# Substitutions in a minibinder against a Herbaspirillum DUF2594 protein

The target is a DUF2594 domain-containing protein from Herbaspirillum.

Target sequence: MEKEEPMSNPDTTSAAMQYIMTMLLQRLDATGAVKLDEMIAGVQSDLQACIDPTPAVQETFKETLTLLRFARNCGTGQ

Starting minibinder sequence: SSLEELWRELRGMNKEELVDILAEKFSEEELREFLDYVRSQIEGPLGRNPHYRRGLKVVEEVLEKAIEKKEKN

Backbone model:
Amino acid sequence: MEKEEPMSNPDTTSAAMQYIMTMLLQRLDATGAVKLDEMIAGVQSDLQACIDPTPAVQETFKETLTLLRFARNCGTGQ
Amino acid sequence: SSLEELWRELRGMNKEELVDILAEKFSEEELREFLDYVRSQIEGPLGRNPHYRRGLKVVEEVLEKAIEKKEKN
């Protein structure tokens, strides 16, 4: 099933989508539709509580926090 | 720095303006790929967090509206 045509450029596509998602979250927070601080706090709490000790999941949580905080800083010009 | 320049251009846009820009800047195929990505994140380990999931659901809604706009025009 996955050998047909599923993964031409997964890393490139994922990075571009992650970037666009982060941009959208920042702009939606600025309008009040999203609460970026609550999202950051939630992911940080889950990471600290170690709800999933799988190393890949922990890395995903850490990378997400880094991107969300970076987006927050770019929105404020920091 | 190019990331910072892009975010400055988007500063001040409301939700409807974001829908319009996404519909203008991206193809329907690209928007559907992005929608699939967002839905996969909702179902992944990050989506177990209700605050993160709620934010992703708003992004999902914006993408769905952008696709609808392209299909109607």

All structures here are computed, as is every verdict on whether a substitution strengthens, weakens or maintains binding; none is measured.

## L10I

Leu10, in the binder's first helix, lies against target Arg27 and hydrogen-bonds to it through the backbone. With isoleucine here, the candidate outperforms the starting design in silico and becomes the parent sequence. Both interactions persist, so the contacts alone do not explain the gain.

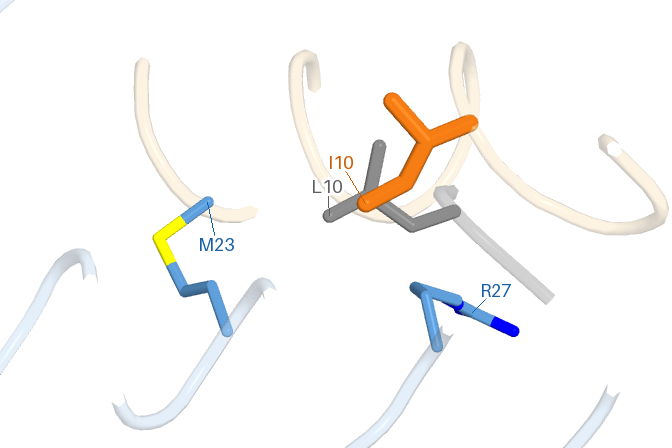
L10I beside target Met23 and Arg27, with the old side chain gray, the new one orange and target residues blue. These views use one predicted model apiece and draw its polar contacts as dashes; a bond that most other predictions lack is treated as absent in the text.

## W7R/K15E/Q41Y

Binder Trp7 rests on target Met23, Gln26 and Arg27, and binder Lys15 on target Leu28; Gln41, in the third helix, has no stable partner. The predicted effect is positive, and all three substitutions are kept. Arg7 meets target Met23 and Cys74, Glu15 grazes Leu28 and Ala33, and Tyr41 brushes Thr60 and Thr64. Binder Leu3 also gains target Ala16 and Ile20. A better-seated first helix may contribute, but no substitution can be credited individually.

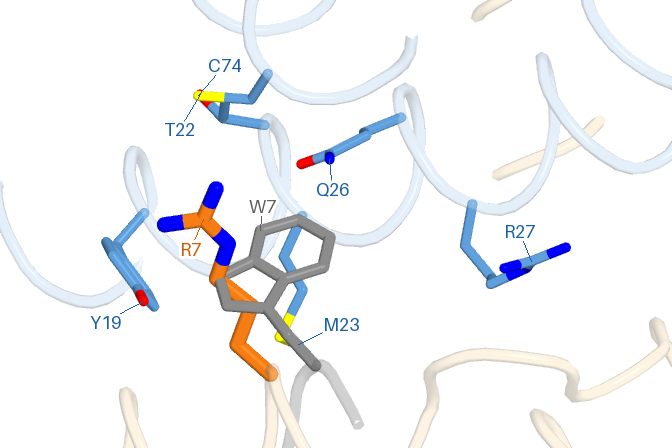
W7R with target Tyr19, Met23, Gln26, Arg27 and Cys74.

## G12T

Gly12, in the loop after the binder's first helix, only skims target Arg27. The predicted effect of threonine is neutral, and the parent sequence stands. Thr12 is just as peripheral, and a new backbone hydrogen bond between binder Arg11 and target Arg27 brings no evident benefit.

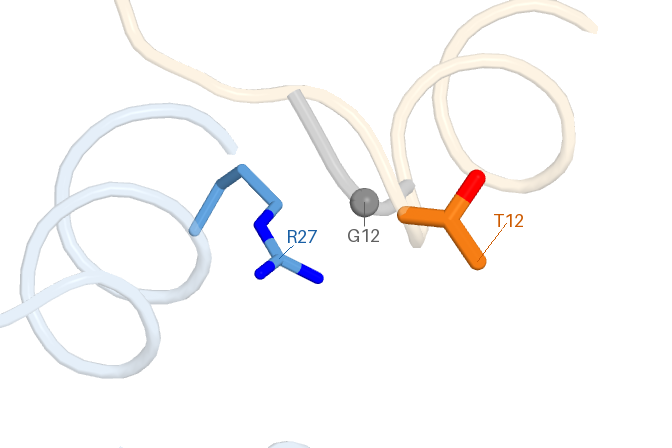
G12T near target Arg27.

## H51I/Y52W

In the binder's fourth helix, His51 leans on target Glu38, while Tyr52 sits among target Met39, Val43, Thr64 and Leu68. This candidate underperforms severely in silico and is discarded. Its placement is too uncertain for new contacts to be described. Tryptophan may be too bulky for the tyrosine's site, although the two substitutions are not separated.

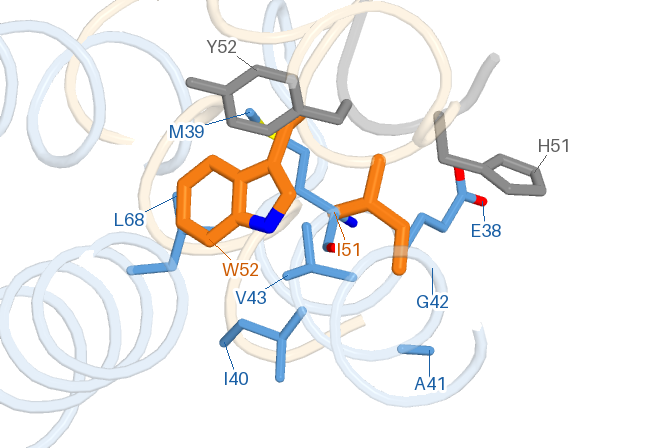
H51I/Y52W laid onto the earlier design's pose, with target Glu38, Met39, Gly42, Val43 and Leu68.

## F34L/Y52F

Phe34, in the binder's third helix, contacts target Met17 and Ile20, and binder Tyr52 occupies the site formed by target Met39, Val43, Thr64 and Leu68. The pair outperforms the parent sequence in silico and is carried forward. Both new residues keep the same partners, and binder Tyr41 now reaches target Met21. Removing a hydroxyl from a largely nonpolar site could help, as could an easier fit for leucine.

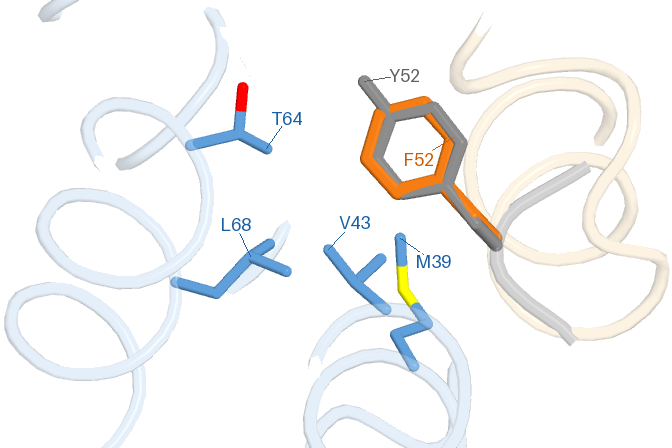
Y52F among target Met39, Val43, Thr64 and Leu68.

## Y37F/L46A

Binder Tyr37, in the third helix, covers target Met17, Gln18 and Met21; Leu46, in the following loop, touches target Val43, Phe61 and Thr64. The predicted effect is positive, so both substitutions enter the parent sequence. Phe37 adds target Ser14 to its partners. Ala46 retains only Phe61, while binder Pro45 gains target Thr60. The less polar ring may suit the methionines, or the smaller residue may let the loop settle.

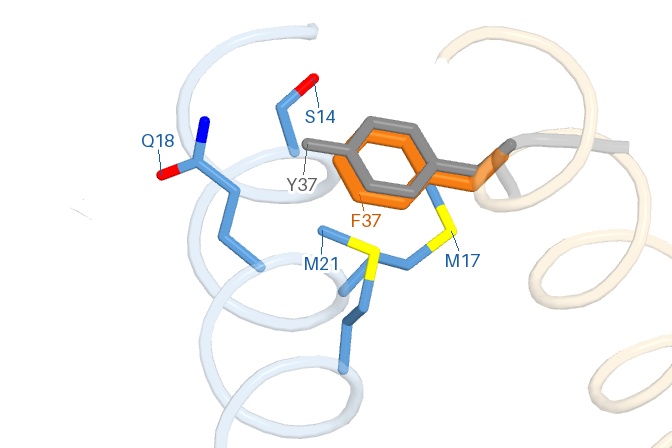
Y37F against target Ser14, Met17, Gln18 and Met21.

## L3W/L18K

Leu3, near the binder's N-terminus, nestles against target Ala16, Tyr19 and Ile20. Leu18, in its second helix, contacts target Arg27 and Leu28. Here the predicted effect is strongly negative, and neither substitution is retained. Trp3 holds only Ile20, and Lys18 loses Leu28 while bringing a positive charge close to Arg27. Both electrostatic repulsion and a poor fit for the large ring are plausible causes.

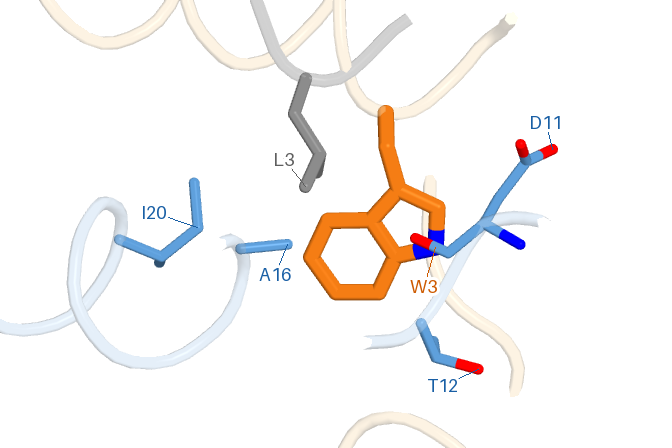
L3W with target Asp11, Thr12, Ala16 and Ile20, the old binder laid onto the new pose.

## L6M

Leu6 of the binder's first helix rests on target Met23. The methionine candidate performs on a par with the parent sequence in silico and is not adopted. Met6 keeps that contact, suggesting that another nonpolar side chain of similar size serves equally well.

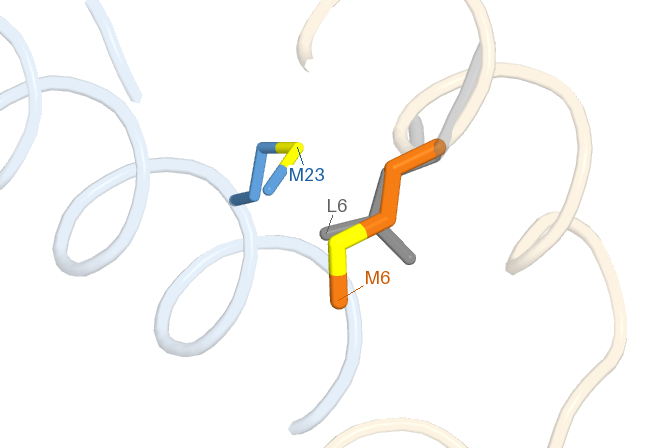
L6M beside target Met23.

## H51K

Binder His51 lies against target Glu38. Lysine makes no appreciable predicted difference, so histidine stays. Lys51 also contacts Glu38 but forms no salt bridge in the model, which may be why the complementary charge brings no advantage.

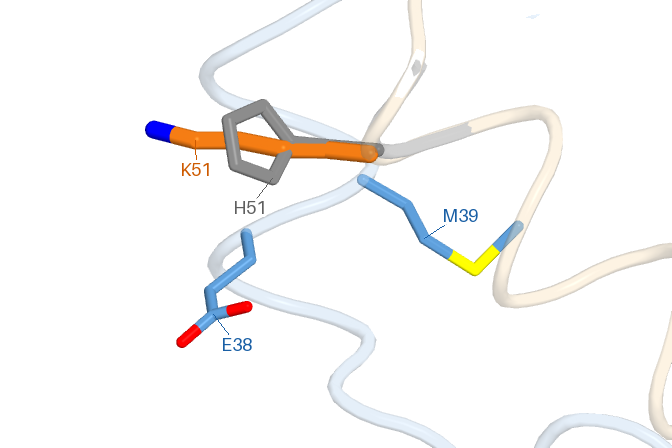
H51K with target Glu38 and Met39.

## L18I/H51V

Binder Leu18 touches target Arg27 and Leu28, and binder His51 touches target Glu38. The predicted effect is again neutral, leaving the parent sequence intact. Ile18 preserves the leucine's contacts, and Val51 reaches target Met39 as well as Glu38. Since position 51 accepts lysine and valine, the earlier H51I/Y52W loss more probably arises from the tryptophan.

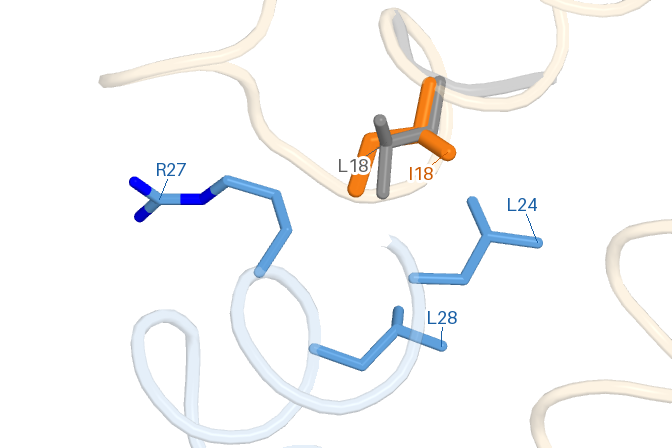
L18I near target Leu24, Arg27 and Leu28.

## L6Q/A46T

Binder Leu6 contacts target Met23, while Ala46 in the binder's loop contacts target Phe61. The candidate underperforms in silico and is set aside. Thr46 adds target Thr64, but Gln6 finds no lasting partner, and binder Leu3 comes away from target Ala16, Tyr19 and Ile20. A polar residue at position 6 probably loosens the first helix, though its effect is not isolated.

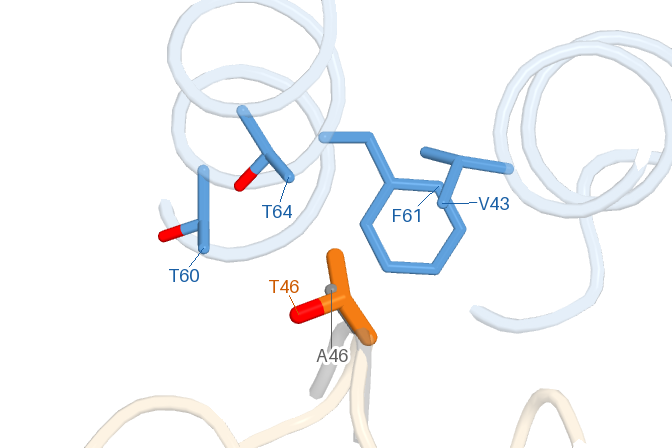
A46T with target Val43, Thr60, Phe61 and Thr64.

## R11Q/A46V

Arg11, just beyond the binder's first helix, hydrogen-bonds to the backbone of target Gln78, and binder Ala46 touches target Phe61. In silico, this candidate matches the parent sequence without replacing it. Gln11 bonds to target Gln26 instead. Val46 spreads across target Val43, Thr60, Phe61 and Thr64, but binder Pro45 loses Thr60 and Phe61, so the loop seems merely to redistribute its contacts.

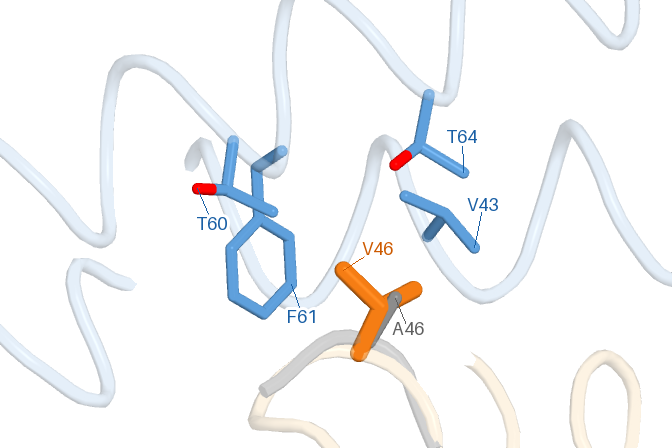
A46V with target Val43, Thr60, Phe61 and Thr64.

## N49V

Asn49, in the loop before the binder's fourth helix, lies against target Gly42 and Asp46, hydrogen-bonding to the backbone of the former and to the latter. The predicted effect of valine is negative, and asparagine remains. Val49 touches target Gly42, Val43, Asp46 and Phe61, but its side chain cannot hydrogen-bond. The salt bridge from binder Arg48 to target Asp52 also disappears. Added nonpolar contact apparently cannot replace this polar network.

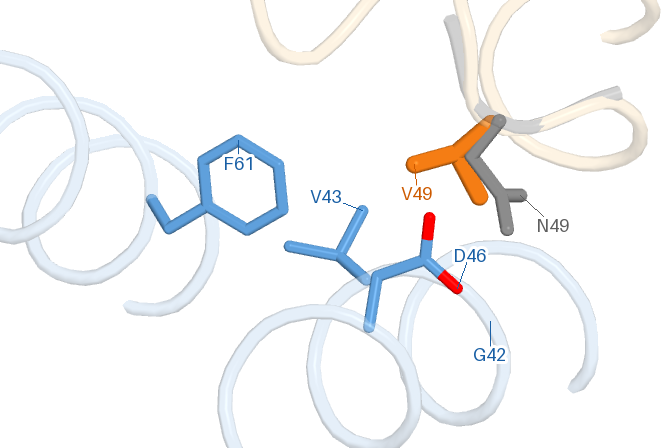
N49V beside target Gly42, Val43, Asp46 and Phe61.

## L18M/L22G

In the binder's second helix, Leu18 meets target Arg27 and Leu28, and Leu22 meets target Leu24. The candidate underperforms by a wide margin in silico and is dropped. Met18 keeps the same partners, whereas Gly22 loses hold of the target. Glycine is the likelier cause, since it removes a nonpolar side chain and tends to destabilize helices, but methionine may share the cost.

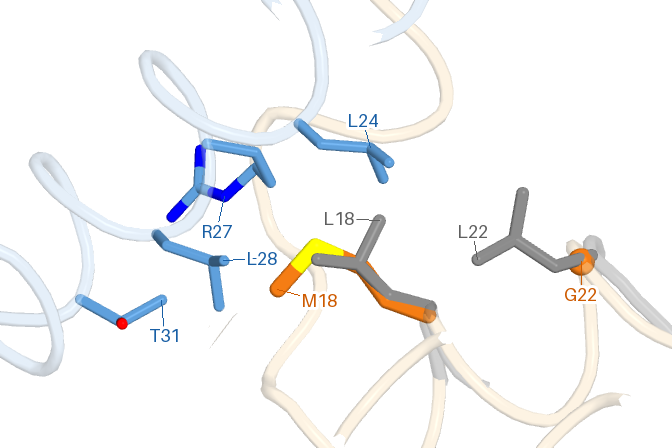
L18M/L22G with target Leu24, Arg27, Leu28 and Thr31.

## I10W/L22K

Binder Ile10 contacts target Met23 and Arg27, with a backbone hydrogen bond to the latter; binder Leu22 contacts target Leu24. The predicted effect is negative, and the parent sequence is retained. Trp10 lies on target Ile20 and Met23 and gives up Arg27, while binder Leu3 and Leu6 lose contacts. Lys22 still reaches Leu24. The large ring may displace the first helix, and a charge probably suits the leucine surface poorly.

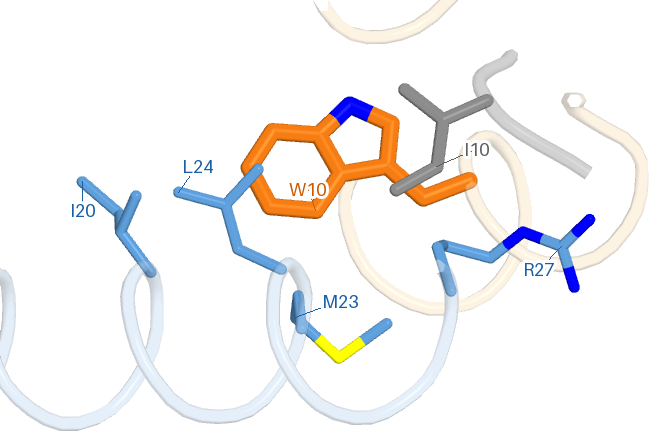
I10W with target Ile20, Met23, Leu24 and Arg27.

## G12S/L18F

Binder Gly12 grazes target Arg27, and binder Leu18 rests on target Arg27 and Leu28. The pair underperforms heavily in silico and is not kept. Ser12 makes no consistent contact. Phe18 adds target Leu24, but binder Leu3 loses target Ala16 and Ile20, and binder Arg7 loses its hydrogen bond to target Tyr19. Because position 12 tolerates threonine, crowding by the phenylalanine is the more plausible explanation.

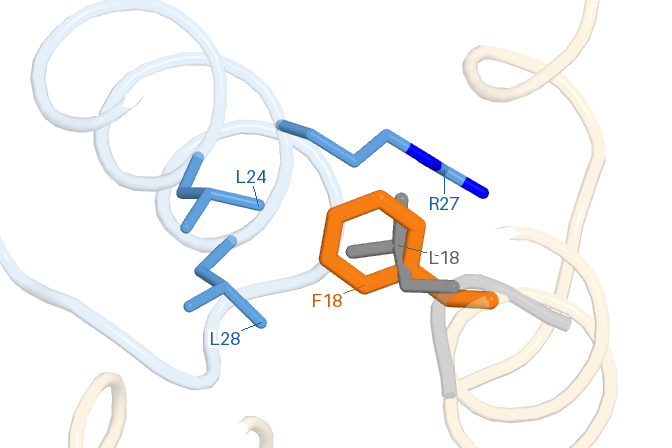
L18F against target Leu24, Arg27 and Leu28.

## A46N/V62I

Binder Ala46 touches target Phe61, and Val62, in the fourth helix, touches target Leu28. The predicted effect is neutral, so neither substitution goes forward. Asn46 keeps Phe61 and gains a hydrogen bond to target Thr64, while Ile62 stays on Leu28. The new bond may only repay the cost of removing the amide from water.

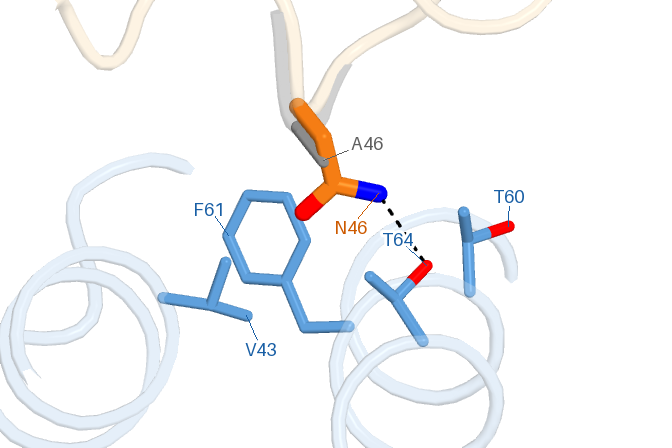
A46N with target Val43, Thr60, Phe61 and Thr64.

## L56R/L63A

In the binder's fourth helix, Leu56 makes glancing contact with target Met21, Leu25 and Met39, and Leu63 with target Leu24. The predicted effect is sharply negative, and the candidate is discarded. No reliable binding arrangement emerges. These leucines may support the binder's own core, and arginine would also bring charge to a nonpolar patch, but both explanations are tentative.

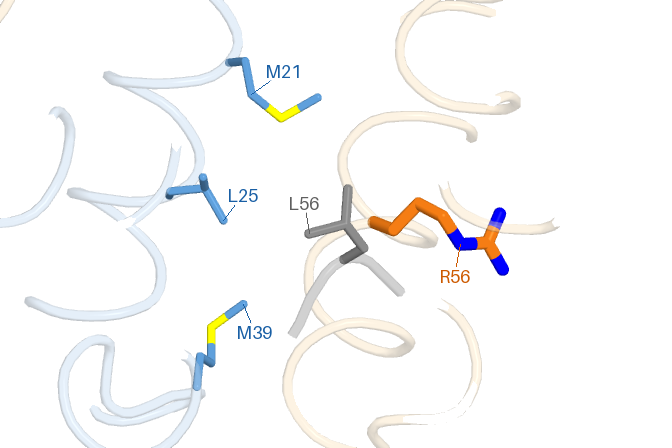
L56R near target Met21, Leu25 and Met39.

## The final design and the target's preferences

The best design is the Y37F/L46A candidate, which carries W7R/L10I/K15E/F34L/Y37F/Q41Y/L46A/Y52F relative to the start. It far outperforms the starting design in silico, and its interface is predicted with confidence.

Final sequence: SSLEELRREIRGMNEEELVDILAEKFSEEELRELLDFVRSYIEGPAGRNPHFRRGLKVVEEVLEKAIEKKEKN

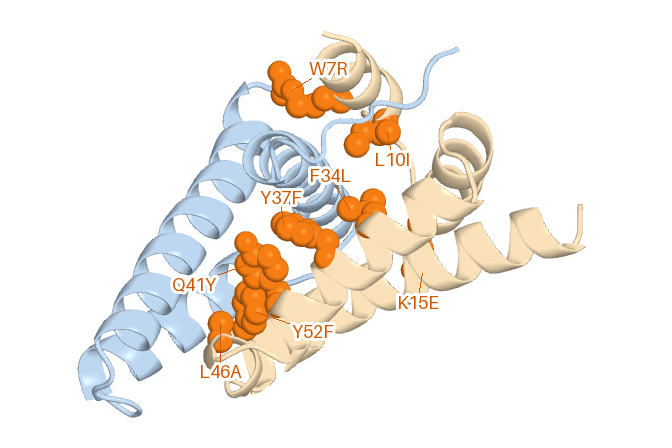
The final complex, with the target pale blue, the binder pale orange and side chains that differ from the start as orange spheres.

The predictions favor closely fitted nonpolar side chains along the target helix running from Ala16 to Leu28. Binder Leu3, Leu6, Ile10, Leu18 and Leu22 supply aliphatic contacts there, with methionine acceptable at position 6 and isoleucine at 18. Binder Leu34, Phe37 and Tyr41 together cover target Met17, Ile20 and Met21, while binder Val58, Val59 and Val62 lie against the target's Leu24, Leu25 and Leu28 patch. Phenylalanine at binder position 52 suits the site between target Met39, Val43, Thr64 and Leu68.

Polar interactions are favored at specific places, notably binder Asn49 against target Gly42 and Asp46, alongside the salt bridge from binder Arg48 to target Asp52. Binder positions 12, 46 and 51 appear comparatively permissive.

The predictions disfavor candidates with tryptophan at binder positions 3, 10 or 52, phenylalanine at 18, charged or polar residues at 6, 18, 22 or 56, and very small residues at 22 or 63. These warnings all come from paired substitutions and are therefore less certain than the case for keeping Asn49, which is tested alone.